# Designing a minibinder for an Actinomycetes DUF4334 domain-containing protein

Target sequence: MNHHDQVEKLLAAESVDPRELDELWAALPVVHIDELSGRWRGRGFRTGHRTEQLLEKTRWYGKTFGSCFDVQPLVCRGEDGELFSDVKGGKGVASLWMVEFRGEVTATMVYDGMPVFDHFKRVGPDTLIGVMNGKGVLDNGEHYWFALDRDTE

Starting binder: MSYKDENGYEMDLSLDRKVVTLYKLDELGNSKSVRMEVDPNDVKTMEDVKKAFAKVLEKYKKEYLQ

Co-folded model of the target and the binder:
Amino acid sequence: MNHHDQVEKLLAAESVDPRELDELWAALPVVHIDELSGRWRGRGFRTGHRTEQLLEKTRWYGKTFGSCFDVQPLVCRGEDGELFSDVKGGKGVASLWMVEFRGEVTATMVYDGMPVFDHFKRVGPDTLIGVMNGKGVLDNGEHYWFALDRDTE
Amino acid sequence: MSYKDENGYEMDLSLDRKVVTLYKLDELGNSKSVRMEVDPNDVKTMEDVKKAFAKVLEKYKKEYLQ
């Protein structure tokens, strides 16, 4: 089973053991910040992390990578059906850096106003896996995990 | 909808009103949480909310404090 099919299987599952995501992460190639551009649709893995409900409640759609210093991490869908960047909820916007995580240097998004970092690895040409790191990000000892799919529309 | 008690326990209701999440933050901002399915018709009033809070808090205590 290739990594993209594994990600789709895990995203479809009602419950995901974070250890499966740790193993998947270890097997994936790093990604450089130059490879991140445009709008990407987010989907969360159902590991039981409390961030899952927060992102559902705020109608999180995904992220937009404009440039390395202009990243919109919380693109959300409003009640009118239109997408907007929730700058207030994110306490600013974000930026991209190459950062070491678990012994590997990979593209990492850093929030401007929170000590929160999202590390990415490549699942396929149009799919990333992300793991939320930082201070105060653990729920039940676990990180929050998500996937991003490049938005063709 | 959210509800927070004097001891720092917080409960949030999902957008579809079918799941509550109860959690408490530690000093570093990390948390432990539990989720509990609810009937949307049983979480309409503040009295309903307090009853749901008590039930999910008991689940939290059983899972993490016993």
């Amino acid at each position: 089973m290739n990594h993209h099919d594994q990600v789709e299987k895990l995203l479809a599952a009602e419950s995901v053991d974070p250890r499966e995501l740790d193993e998947l992460w270890a097997a994936l190639p790093v990604v450089h910040i130059d490879e991140l551009s445009g709008r990407w649709r987010g989907r969360g893995f159902r590991t039981g992390h409390r961030t899952e409900q927060l992102l559902e409640k705020t109608r999180w759609y995904g992220k937009t990578f404009g440039s390395c210093f202009d990243v919109q991490p919380l693109v959300c869908r409003g009640e009118d059906g239109e997408l907007f960047s929730d700058v207030k909820g994110g306490k600013g916007v974000a930026s991209l850096w190459m950062v070491e995580f678990r012994g590997e240097v990979t593209a990492t998004m850093v929030y401007d106003g929170m000590p929160v970092f999202d590390h990415f690895k490549r699942v396929g040409p149009d799919t990333l896996i992300g793991v939320m790191n930082g201070k105060g990000v653990l729920d039940n000892g676990e990180h929050y995990w998500f996937a991003l799919d490049r938005d063709t529309e | 909808m959210s509800y927070k008690d004097e001891n720092g326990y917080e409960m949030d209701l999902s957008l579809d009103r079918k799941v509550v999440t109860l959690y408490k933050l530690d000093e570093l901002g990390n948390s432990k949480s539990v989720r509990m399915e609810v009937d949307p018709n049983d979480v309409k009033t503040m009295e309903d909310v307090k009853k749901a809070f008590a039930k999910v808090l008991e689940k939290y205590k059983k899972e993490y404090l016993q």

All structures and binding outcomes here are computed predictions, not measurements.

## Trial 1: T21->D/Y23->E

What do two acidic replacements do on the binder's third strand?

Result: The variant is predicted to bind far worse than the start. T21 hydrogen-bonds to target Q53 and Y23 rests against target R50, whereas the acidic pair yields no reliable complex. Opposite charge alone seems insufficient beside R50.

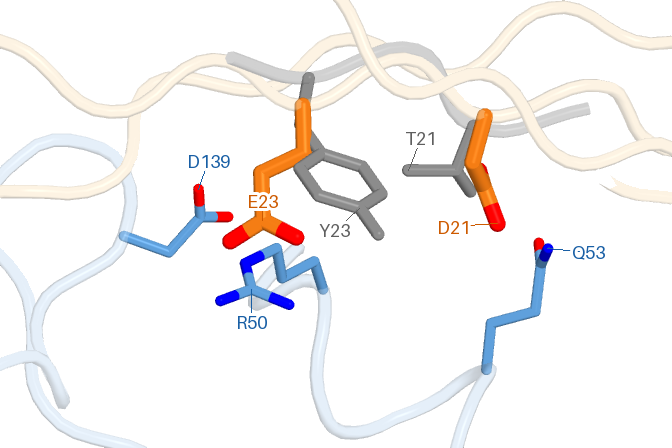
T21->D/Y23->E overlaid on the earlier pose near target R50, Q53 and D139, with old side chains gray, new ones orange and target residues blue. Only one of the repeated predictions is pictured each time, with dashes for its possible hydrogen bonds; the text follows the consensus of the predictions, so the two can differ.

## Trial 2: L28->E/N30->D

How do acids fare where a binder loop enters the fourth strand?

Result: Predicted binding is about the same, so the start remains the running best. Like asparagine, D30 hydrogen-bonds to the backbone of target V137 and L138, perhaps because their shapes are similar. E28 loses a backbone bond to target G136.

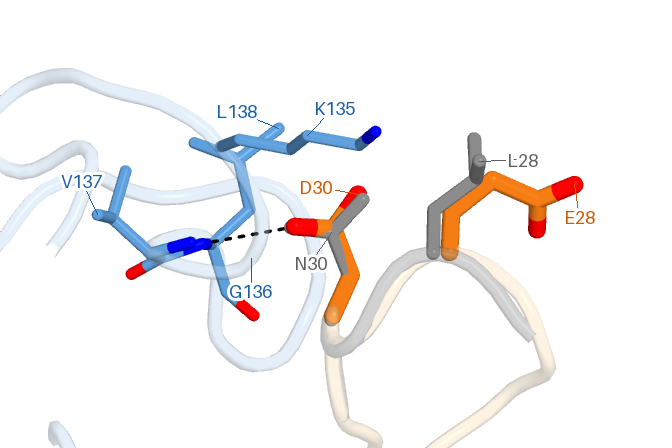
L28->E/N30->D beside target K135, G136, V137 and L138.

## Trial 3: K32->Q/Y64->R

What if a positive charge moves from the binder's fourth strand to its helix?

Result: Little change is predicted, and neither replacement is kept. Position 32 still only grazes target D139 and N140, while R64 takes over tyrosine's hydrogen bond to N140.

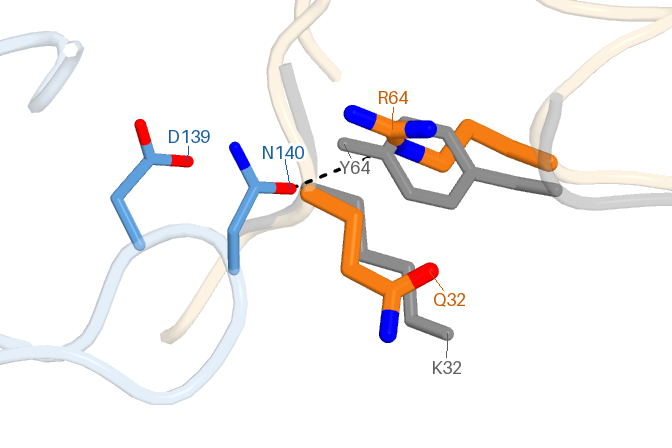
K32->Q/Y64->R beside target D139 and N140.

## Trial 4: R17->Y/T21->I

What comes of an aromatic loop residue and a more hydrophobic third strand?

Result: This pair is predicted to boost binding and becomes the running best. I21 trades threonine's hydrogen bond for packing against target R50 and Q53, whose side-chain carbons may suit a nonpolar neighbor. Position 17 makes no stable contact before or after, but neither replacement can be credited alone.

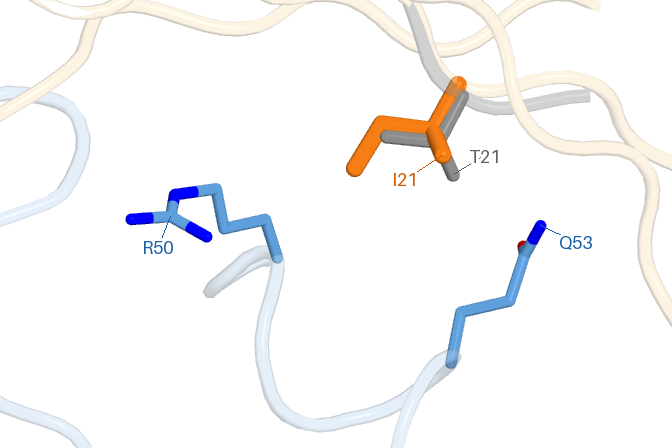
T21->I beside target R50 and Q53.

## Trial 5: D12->P/K32->R

How does the binder take proline in its second strand and arginine in its fourth?

Result: A large predicted loss follows, with no dependable pose. Proline lacks the charge behind D12's salt bridge to target K57 and may disturb its backbone bond to target Q53. The conservative change at peripheral position 32 seems the less likely cause.

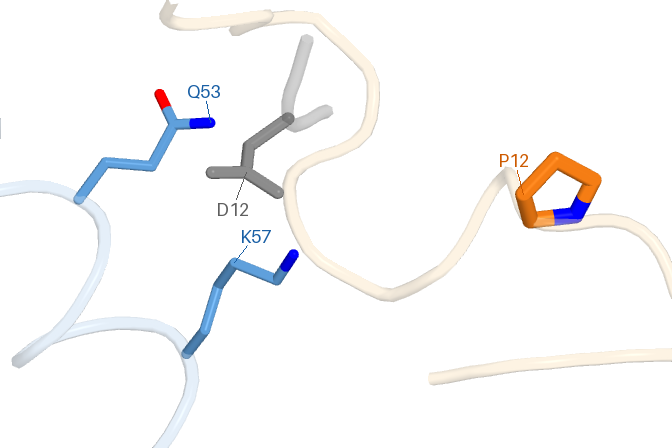
D12->P overlaid on the earlier pose near target Q53 and K57.

## Trial 6: Y23->Q/K32->N

What happens with amides at binder positions 23 and 32?

Result: The variant is expected to be a much weaker binder and cannot be placed reliably. K32 only brushes the target, so suspicion falls on removing Y23's ring from target R50.

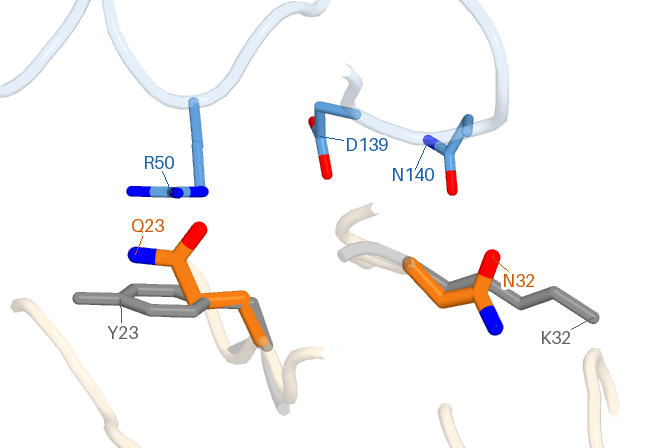
Y23->Q/K32->N overlaid on the earlier pose near target R50, D139 and N140.

## Trial 7: D12->I/L28->Y/D39->N

What if the binder sheds two acids and adds a loop tyrosine?

Result: It is predicted to bind worse. I12 leans on target L54 but gives up the links to target Q53 and K57, plausibly a poor trade. Position 28 remains marginal, and position 39 has no lasting contact.

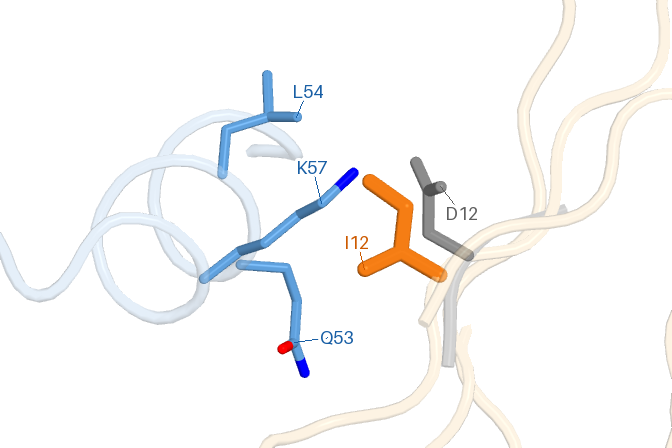
D12->I beside target Q53, L54 and K57.

## Trial 8: S33->Q/R35->Y

How do glutamine and tyrosine suit the binder's fourth strand?

Result: They are predicted to diminish binding sharply, leaving no trustworthy pose. In the running best, S33 hydrogen-bonds to target D139 and N140, and R35 to the backbone of target G48 and H49. Glutamine may be too long, and tyrosine lacks arginine's array of donors.

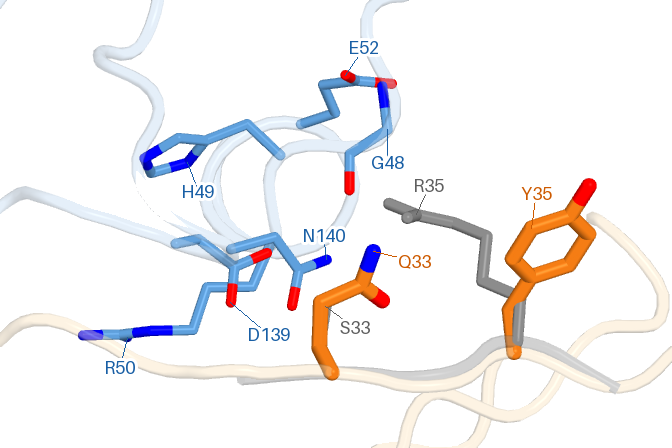
S33->Q/R35->Y overlaid on the earlier pose near target G48, H49, R50, E52, D139 and N140.

## Trial 9: K32->E/R35->V

What follows from replacing two basic residues on that strand?

Result: The predicted loss is large, and the complex is uncertain. Valine cannot reproduce R35's side-chain bonds to the target backbone, while E32 might be repelled by target D139.

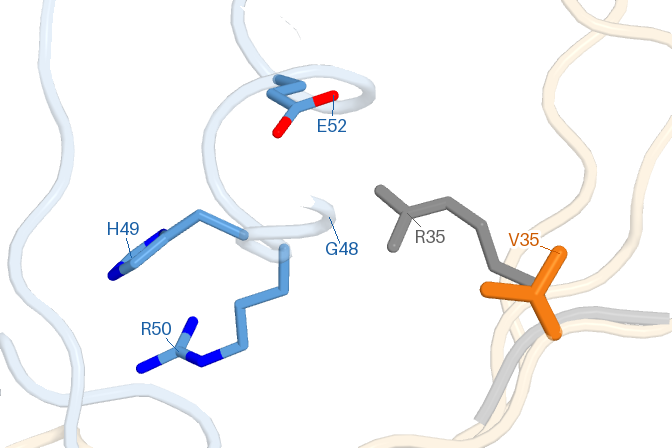
R35->V overlaid on the earlier pose near target G48, H49, R50 and E52.

## Trial 10: L15->E/Y23->D/R35->N

What do two acids and an amide do across the binder's interface?

Result: This design is predicted to bind far worse, with no settled pose. It removes L15, which lies against target E56 and K57, along with the ring on target R50 and the arginine reaching target G48 and H49. Any of these could matter.

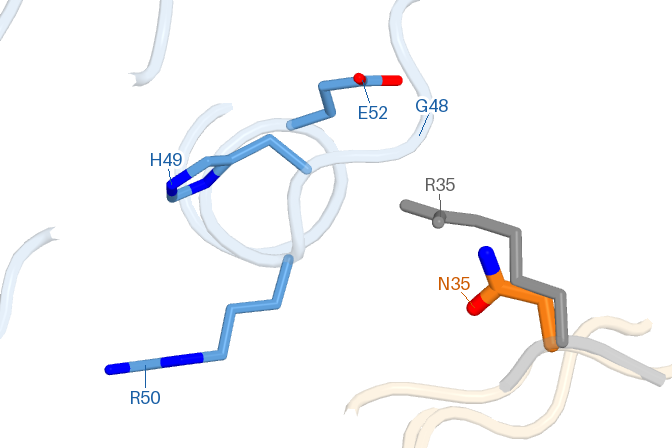
R35->N overlaid on the earlier pose near target G48, H49, R50 and E52.

## Trial 11: L15->F/S31->E

How do larger side chains fare at binder positions 15 and 31?

Result: A much weaker binder is expected, and its placement is unreliable. S31 hydrogen-bonds to target R50 and D139 and pairs its backbone with target L138 and N140. Glutamate could crowd this site and repel D139, though F15 may also contribute.

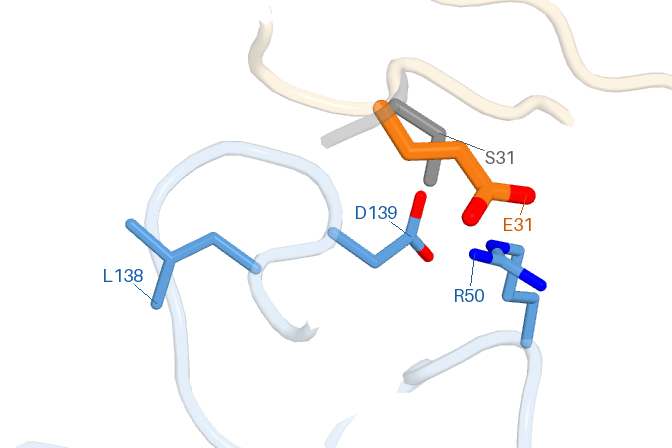
S31->E overlaid on the earlier pose near target R50, L138 and D139.

## Trial 12: I21->T/Y64->F

What if threonine returns and binder Y64 loses its hydroxyl?

Result: Predicted binding holds roughly level, and the running best stays. T21 rests on target Q53 without isoleucine's contact to target R50, and F64 loses the hydrogen bond to target N140. Neither contact appears essential.

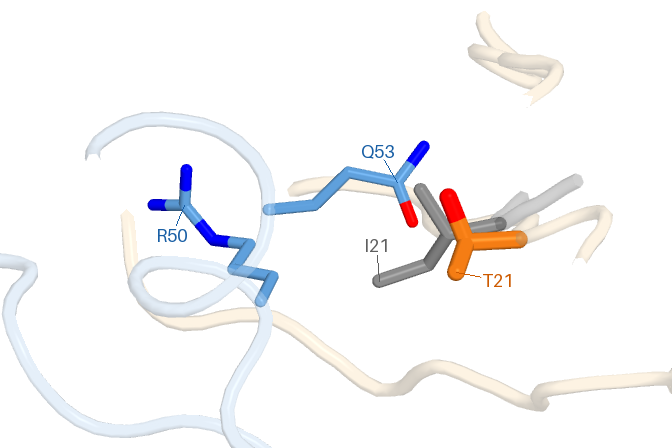
I21->T beside target R50 and Q53.

## Trial 13: L15->E/N30->L

What happens when binder position 15 turns acidic and position 30 nonpolar?

Result: Binding is predicted to diminish greatly, and no credible pose emerges. Leucine's side chain cannot hydrogen-bond to the backbone of target V137 and L138 as N30 does. E15 may also be repelled by target E56.

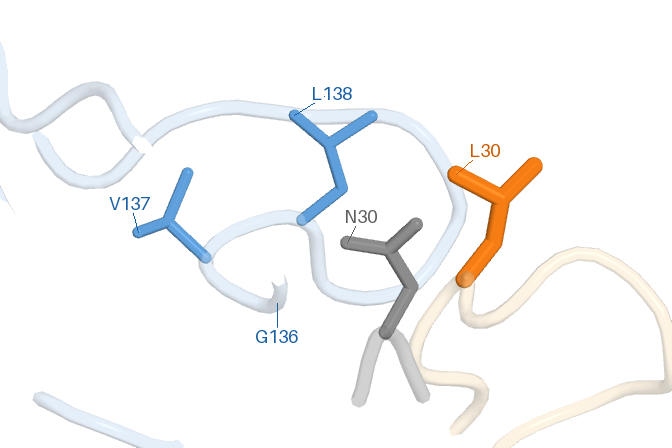
N30->L overlaid on the earlier pose near target G136, V137 and L138.

## Trial 14: Y23->W/Y64->H

How do other rings compare with these two binder tyrosines?

Result: A predicted gain makes this the running best. W23 still lies against target R50, where its broader ring may cover the arginine better, while H64 only skims target N140. Binder D12 and L13 also gain contacts with target K57, so the cause is not isolated.

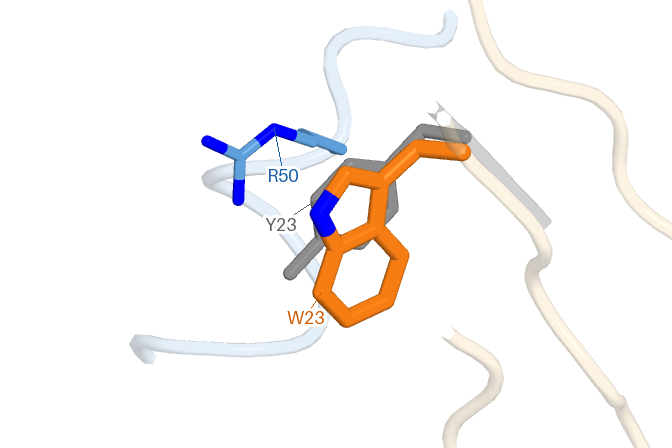
Y23->W beside target R50.

## Trial 15: D16->K/L22->F

What comes of changing two binder residues without stable target contacts?

Result: The variant is predicted to bind far worse. K16 reaches target E56, but the binder shifts, and its D12, L13 and L15 each lose a contact with target K57. F22 still makes no steady contact, though its bulk might disturb the binder's own packing.

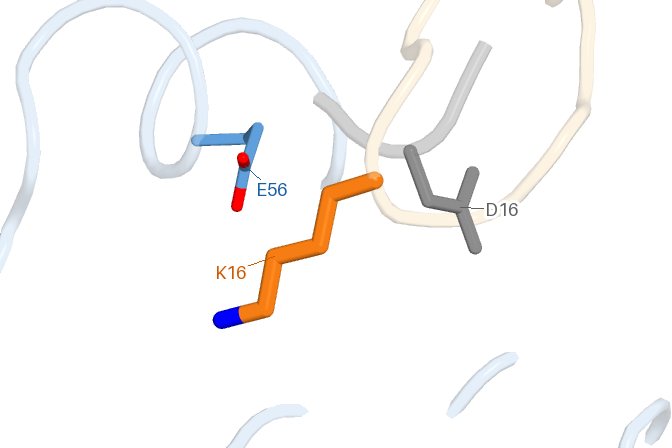
D16->K near target E56, with the old binder overlaid on the new pose.

## Trial 16: L13->V/D16->K/L28->Y

How does the same lysine fare alongside a strand valine and a loop tyrosine?

Result: This is expected to be a stronger binder and becomes the running best. Position 13's backbone bond moves from target K57 to Q53, and binder S14, L15 and K16 all gain hydrogen bonds to target E56, the latter two through backbone. Y28 stays peripheral. Strand-favoring valine may help align this segment, and K16's presence here suggests that F22 drove the previous loss.

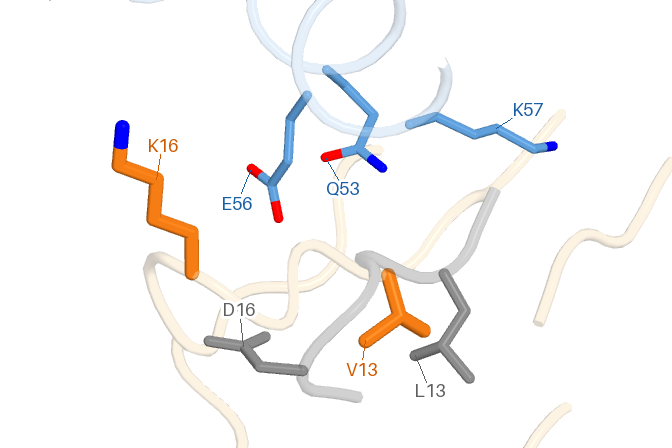
L13->V/D16->K beside target Q53, E56 and K57.

## Trial 17: Y17->V/S31->G

What do smaller residues do at binder positions 17 and 31?

Result: They bring a large predicted loss and no reliable complex. In the running best, Y17 now rests against target R46, which valine may not reach. Glycine removes the hydroxyl bonded to target R50 and D139 and may loosen the strand.

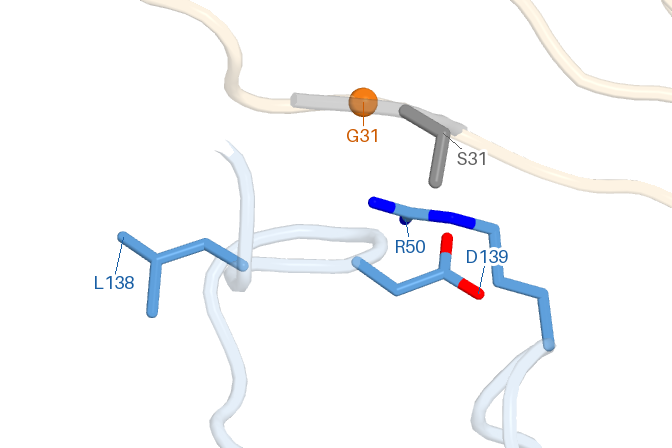
S31->G beside target R50, L138 and D139.

## The final design

The overall best comes from trial 16 and is predicted to bind far better than the start, with a confidently modelled interface. It carries L13->V/D16->K/R17->Y/T21->I/Y23->W/L28->Y/Y64->H.

Final binder: MSYKDENGYEMDVSLKYKVVILWKLDEYGNSKSVRMEVDPNDVKTMEDVKKAFAKVLEKYKKEHLQ

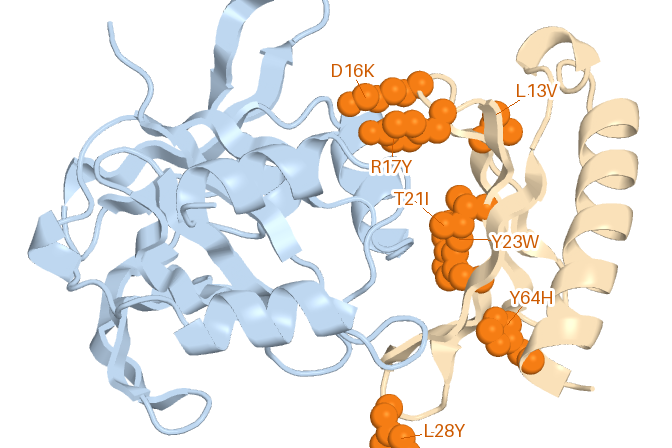
The final complex, with the target pale blue, the binder pale orange and side chains changed from the start as orange spheres.

## What this target wants

Replacements always came in groups, so these preferences are inferred. On the binder's fourth strand, the predictions favor asparagine or aspartate at 30 and serines at 31 and 33, hydrogen-bonding to the target's V137 to N140 loop. They also favor arginine at 35, reaching target H49 and E52.

Target R50 appears to want an aromatic ring at binder 23, with tryptophan in the best design. Isoleucine at 21 fits alongside, though threonine is tolerated, and tyrosine at 17 meets target R46. Aspartate at binder 12 pairs with target K57, while binder 13 to 16 hydrogen-bond to target Q53 and E56, largely through backbone.

Binder positions 28 and 64 look permissive. The predictions argue against nonpolar residues at 12 or 30, acids or amides at 23, extra bulk at 22, and replacing L15, S31, S33 or R35.